# Mutating a nanobody against a bdelloid DED domain-containing protein

The binder, a nanobody, covers a mostly helical surface of a DED domain-containing protein from Bdelloidea, where charged and polar side chains lie beside leucines and a loop. Every structure and binding outcome here is computed, not measured.

Target: MTRSDFKLRTLLLEIDRHLTNVDRQRLCFLIGCEDVPRRLLDIIAKDGSAPMTDIWEALFDRRKITINNVNYLIERLGKIERLDLAELLKNYCPLPFSLSATPSTETRSQTTQRTTMSELFNYHDP

Starting nanobody: EVQLQASGGGLVQAGGSLRLSCAASRSISEFLLMGWYRQAPGKQRELVASILSSGSTYYPDSVKGRFAISRDNAENTVYLQMNSLKPEDTAVYYCNTIDYSLDGFWGQGTQVTVSS

Numbering runs sequentially along each chain, not by an antibody scheme. Each variant is compared with the parent sequence, the best design up to that point.

## 1. L52T + L102D

Would the nanobody bind better or worse after L52T + L102D?

Prediction: Neither, it should be similar, though in a different pose. In CDR2, Thr52 keeps leucine's contact with target His18 and trades target Leu88 for a hydrogen bond to Asp84. In CDR3, Asp102 gives up leucine's packing on target Lys7, Leu11 and Tyr92. Gain and loss may cancel, and the parent sequence stays.

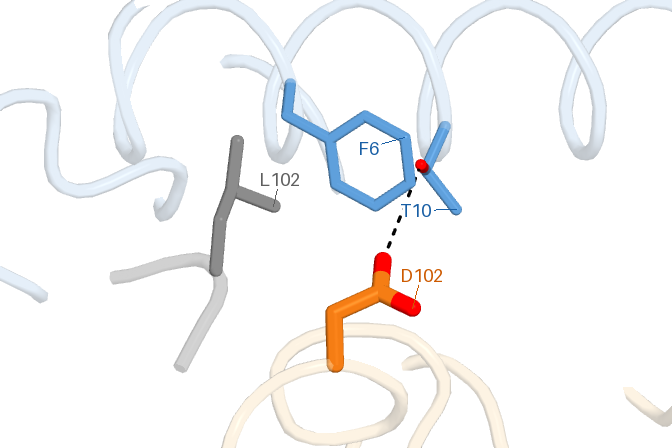
L102D near target Phe6 and Thr10, with the old side chain (gray) overlaid on the new pose, the new one orange and target residues blue. Each close-up shows one of several predicted models, with close polar atoms joined by dashes; a bond that most other predictions lack is treated as absent in the text.

## 2. S53I + Y100R

Does S53I + Y100R improve binding to the target?

Prediction: Yes. The pose shifts, yet the contacts do not explain the gain. CDR2's Ser53 grazed target Leu88, and isoleucine finds no lasting partner. CDR3's Tyr100 rested against target Asn91, which arginine only brushes. This variant becomes the parent sequence.

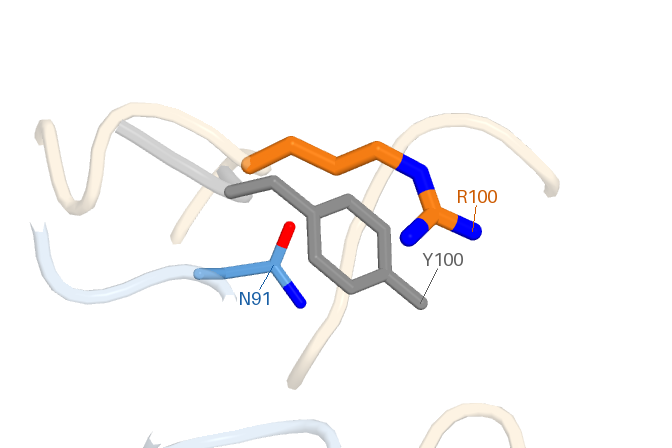
Y100R beside target Asn91, with the old binder overlaid on the new pose.

## 3. L32Y

Is the L32Y variant expected to keep, gain or lose binding?

Prediction: Likely to lose a great deal. Leu32 in CDR1 sits against target Leu88 and Asn91, and with tyrosine no reliable pose emerges. The larger, rigid ring probably does not fit there.

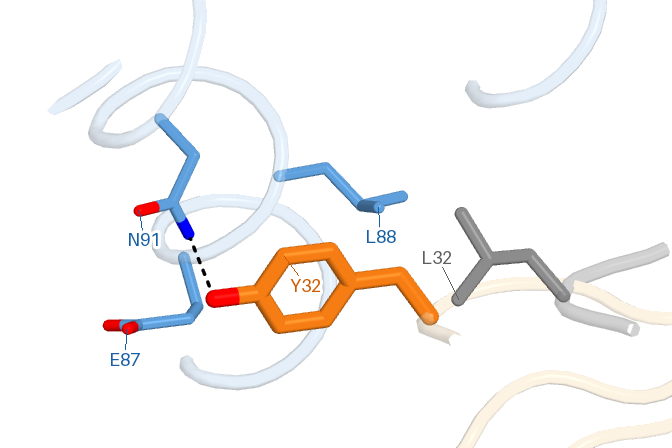
L32Y with target Glu87, Leu88 and Asn91.

## 4. I98W

Would binding be better or worse after I98W?

Prediction: Worse, apparently. Ile98 in CDR3 hardly reaches target Tyr123, whereas tryptophan leans on target Thr10. As the pose shifts, binder Arg100 gains hydrogen bonds to target Asn91 and Cys93, but binder Ser54 loses its bond to Asp84. Accommodating the bulk may cost more than the new contacts return.

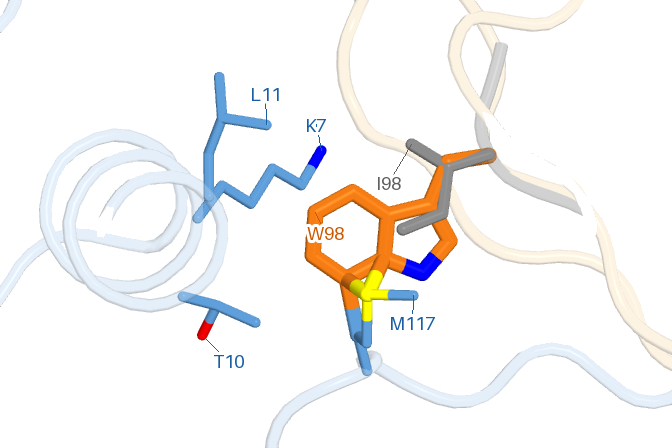
I98W with target Lys7, Thr10, Leu11 and Met117, the old binder overlaid on the new pose.

## 5. L32Y + S56D

Does L32Y + S56D improve binding?

Prediction: No, it makes binding far worse, leaving no trustworthy pose. Ser56 in CDR2 hydrogen-bonds to target His18 and Arg82 in the parent sequence. Tyr32 is already very costly alone, so all we learn about aspartate is that it offers no rescue.

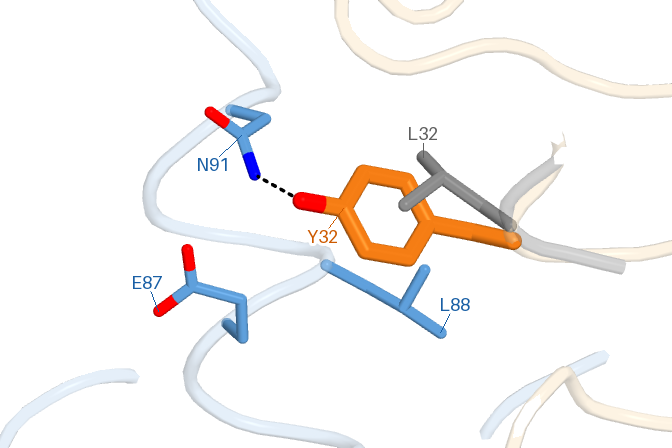
L32Y beside target Glu87, Leu88 and Asn91.

## 6. Y58L + L102P

Should Y58L + L102P keep, gain or lose binding?

Prediction: Likely to lose heavily, with no dependable pose. Leucine removes the CDR2 ring that lies against target Arg17 and His18. Proline constrains CDR3 where Leu102 meets target Lys7 and Tyr92. Either could be responsible.

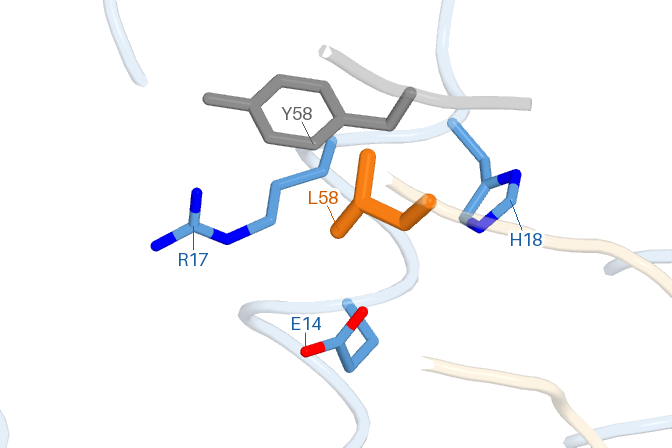
Y58L with target Glu14, Arg17 and His18.

## 7. L102F + G104T

Would the nanobody bind better or worse after L102F + G104T?

Prediction: Much worse, and its placement becomes uncertain. Phenylalanine may crowd target Lys7 and Tyr92, leucine's partners. Gly104 has no regular target contact, but branched threonine could restrict the shape of CDR3.

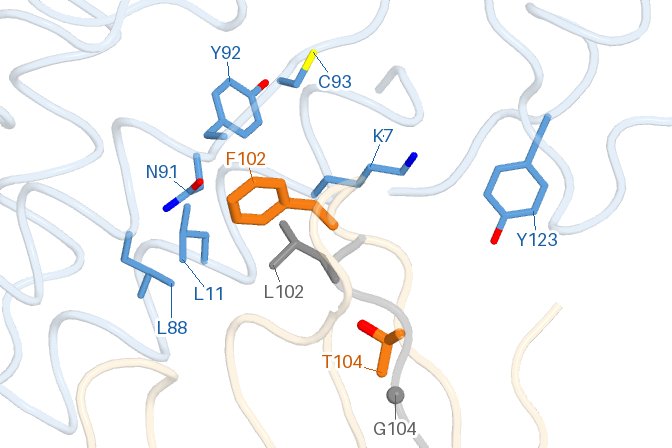
L102F + G104T with target Lys7, Leu11, Leu88, Asn91, Tyr92, Cys93 and Tyr123.

## 8. S54N + Y58D

Does S54N + Y58D improve binding?

Prediction: No, binding is far worse, with no credible pose. In CDR2, asparagine replaces a serine hydrogen-bonded to target Asp84, and aspartate replaces the ring against target Arg17 and His18. A negative charge might seem to suit arginine, but the ring's broad face may matter more.

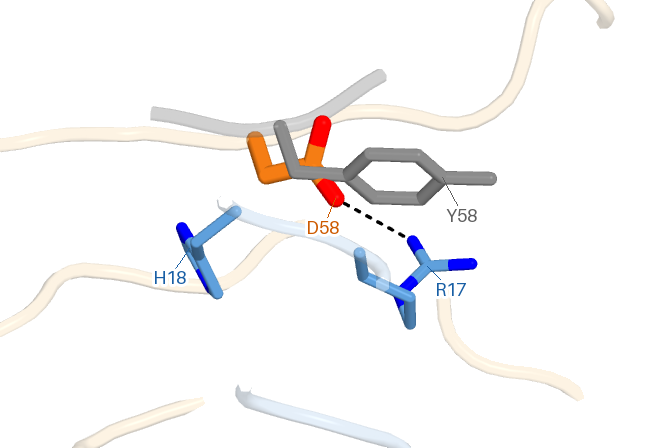
Y58D beside target Arg17 and His18.

## 9. T57G + I98L

Is T57G + I98L expected to keep, gain or lose binding?

Prediction: Likely to lose much of it, with no reliable pose. Thr57 in CDR2 and Ile98 in CDR3 only graze target His18 and Tyr123, respectively, so contacts explain little. Both are beta-branched residues that may help hold their loops in shape.

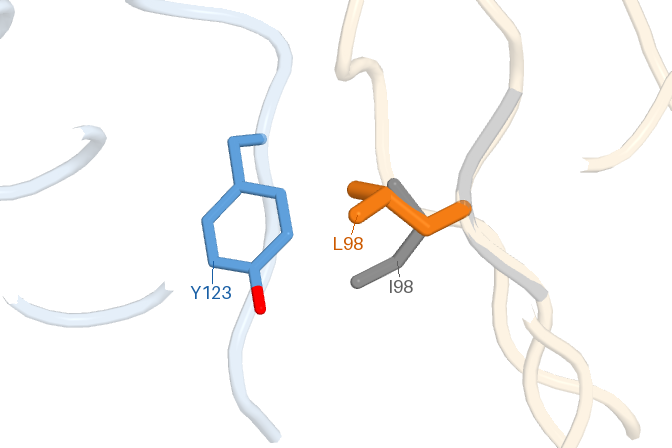
I98L near target Tyr123, with the variant overlaid on the earlier pose.

## 10. G104S

Would binding be better or worse after G104S?

Prediction: Worse, apparently. Neither residue touches the target consistently, but the pose moves. Binder Ser56 and Arg100 gain hydrogen bonds, while binder Ser54 and Ser101 lose theirs to target Asp84 and Lys7. Glycine's backbone freedom may suit this CDR3 position.

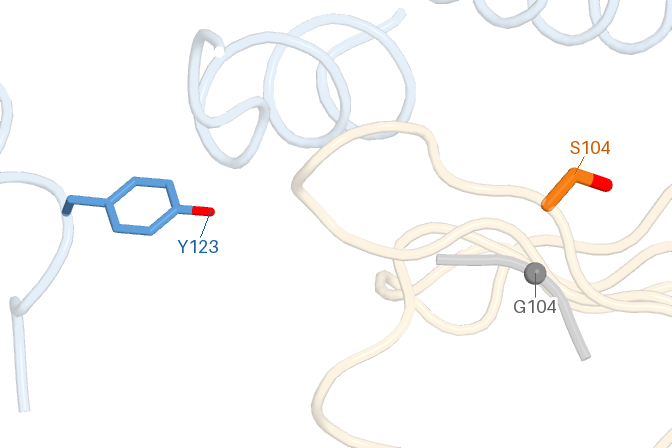
G104S near target Tyr123.

## 11. S50Q

Does S50Q improve binding?

Prediction: Yes, greatly. Like serine, this CDR2 glutamine hydrogen-bonds to target Glu14 and His18, but its longer reach may let the nanobody settle more favorably. In the shifted pose, binder Ile53 packs against target Leu88 and Asn91, and binder Ser56 takes over Ser54's bond to target Asp84. Binder Ser56 and Ser101 lose their bonds to target His18 and Lys7. The parent sequence now carries Gln50.

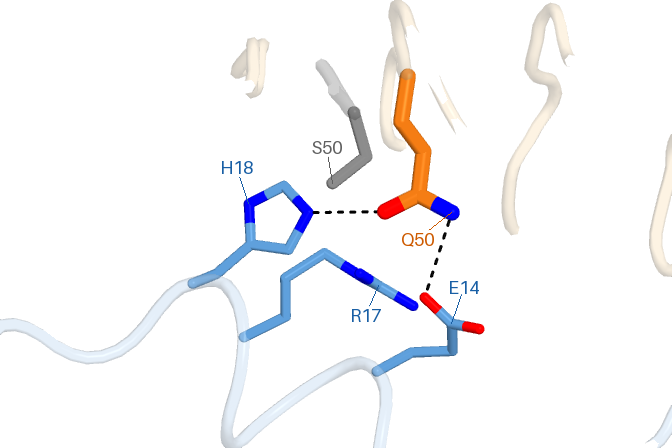
S50Q with target Glu14, Arg17 and His18.

## 12. Y58N + R100F

Should Y58N + R100F keep, gain or lose binding?

Prediction: Likely a severe loss, with no dependable pose. Asparagine removes the ring against target Arg17 and His18. Binder Arg100 by now hydrogen-bonds to target Asn91 and pairs backbones with Cys93, and phenylalanine's side chain cannot donate such a bond. The two effects cannot be separated.

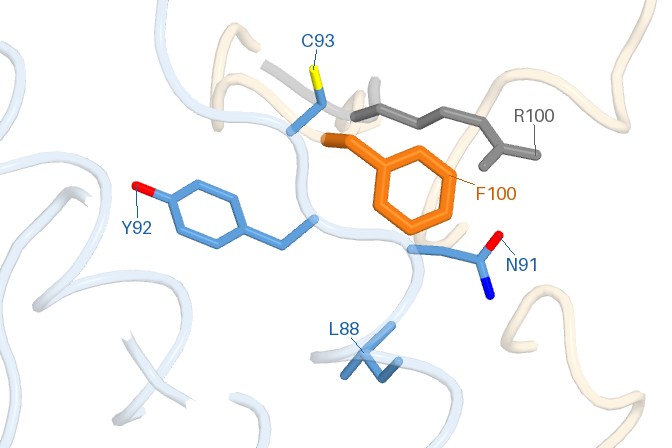
R100F with target Leu88, Asn91, Tyr92 and Cys93, the variant overlaid on the earlier pose.

## 13. S54I + S101I

Would the nanobody bind better or worse after S54I + S101I?

Prediction: Worse, apparently, in a shifted pose. Ile54 keeps serine's contact with target Asp84 and adds Glu87, putting a greasy group beside acids, which may be costly. In CDR3, Ile101 swaps serine's hydrogen bond to the target Cys93 backbone for packing on that residue.

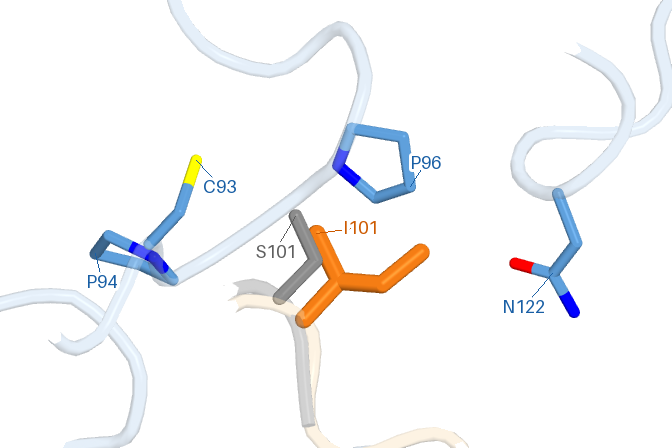
S101I with target Cys93, Pro94, Pro96 and Asn122.

## 14. I53M + S54H

Does I53M + S54H improve binding?

Prediction: No, it makes binding worse. Met53 retains isoleucine's partners, target Leu88 and Asn91, while His54 leaves target Asp84 for Glu87. A small residue may fit position 54 better, though methionine's flexibility could also contribute.

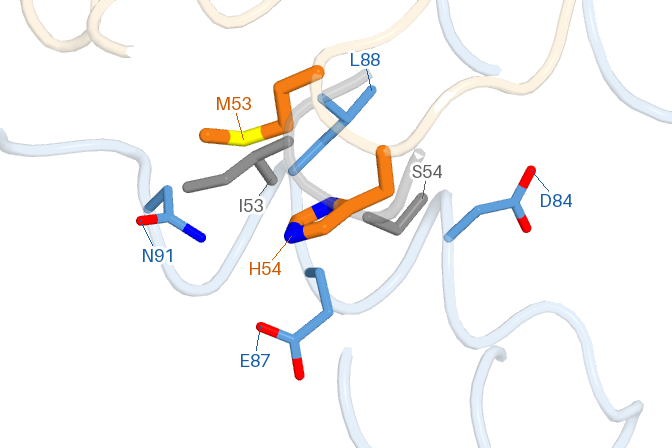
I53M + S54H with target Asp84, Glu87, Leu88 and Asn91.

## 15. S101W + L102V

Is S101W + L102V expected to keep, gain or lose binding?

Prediction: Likely to gain. Trp101 trades serine's hydrogen bond for packing against target Cys93, which binder Arg100 also leans on as the pose shifts. Val102 keeps target Lys7 and Tyr92, exchanging Leu8 and Leu11 for Thr10. A broad ring beside a compact neighbor may fit well, though neither is tested alone. Both enter the parent sequence.

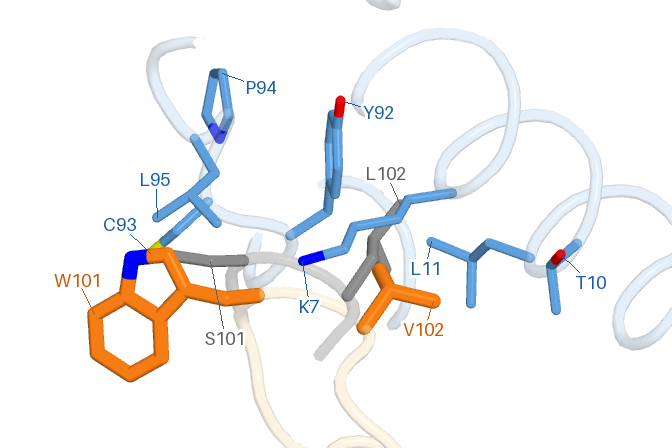
S101W + L102V with target Lys7, Thr10, Leu11 and Tyr92 through Leu95.

## 16. I53S + S54D

Would binding be better or worse after I53S + S54D?

Prediction: Far worse, with no trustworthy pose. Ser53 removes the hydrophobic bulk that meets target Leu88 and Asn91. Asp54 puts a negative charge where serine touches target Asp84, so repulsion is also plausible.

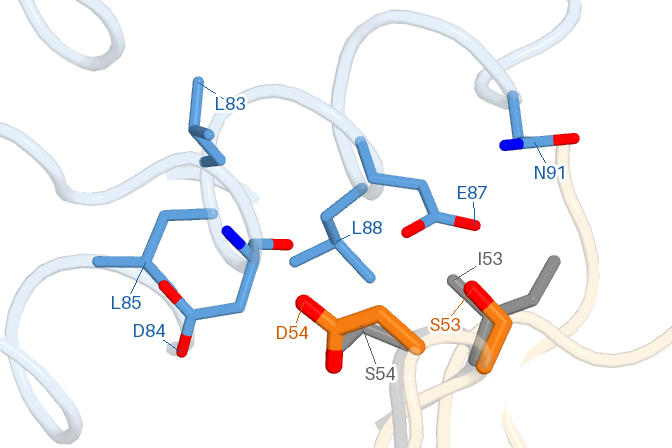
I53S + S54D with target Asp84, Glu87, Leu88 and Asn91, the variant overlaid on the earlier pose.

## 17. I98L + V102Q

Does I98L + V102Q improve binding?

Prediction: No, it makes binding much worse. Leu98 skims target Leu11, where isoleucine had no stable partner. Gln102 keeps target Lys7 and Tyr92 but loses Thr10. Binder Leu52 replaces Ile53 against target Leu88, and binder Trp101 reaches target Pro96. These modest changes hardly explain so large a loss, though both variants containing Leu98 fare badly.

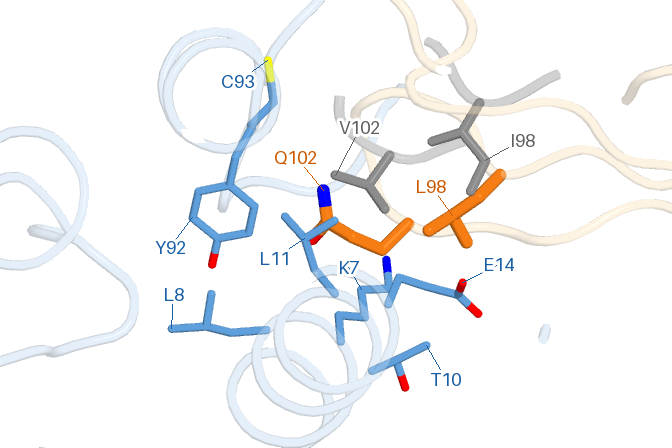
I98L + V102Q with target Lys7, Leu8, Thr10, Leu11, Glu14, Tyr92 and Cys93.

## What this target wants from a binder

The best design is variant 15, carrying S50Q + S53I + Y100R + S101W + L102V. It is predicted to bind far better than the starting nanobody, with a confidently modelled interface.

Final nanobody: EVQLQASGGGLVQAGGSLRLSCAASRSISEFLLMGWYRQAPGKQRELVAQILISGSTYYPDSVKGRFAISRDNAENTVYLQMNSLKPEDTAVYYCNTIDRWVDGFWGQGTQVTVSS

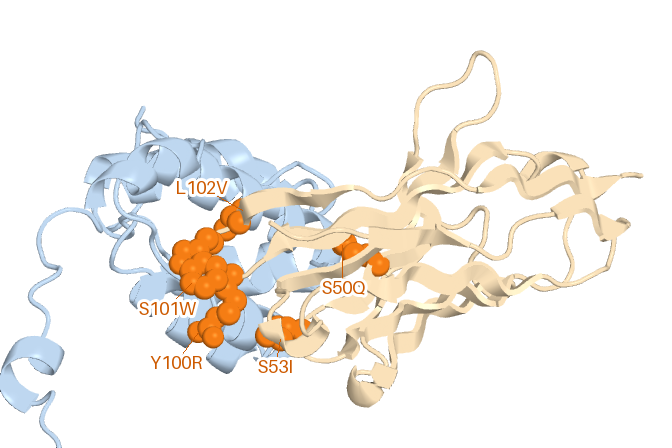
The final complex, with the target pale blue, the binder pale orange and side chains that differ from the start as orange spheres.

At target Glu14, Arg17 and His18, the predictions favor a long, neutral hydrogen-bonding side chain at binder position 50, the only gain traced to a single mutation, and tyrosine at 58. Target Leu88 and Asn91 suit aliphatic residues, binder Leu32 and Ile53, while target Asp84 suits small polar ones, Ser54 and Ser56.

In CDR3, they favor Arg100 and Trp101 against the target's Asn91–Cys93 stretch and compact Val102 against target Lys7, Thr10 and Tyr92. Binder Asp103 forms a salt bridge to target Lys7, and binder Leu33 and Leu47 rest on target Glu14 and Arg17, though these three are never varied.

The predictions argue against tyrosine at binder position 32, tryptophan at 98 and replacing Gly104. On evidence from paired mutations only, they also discourage leucine at 98, losing the ring at 58, and larger or acidic residues at 54.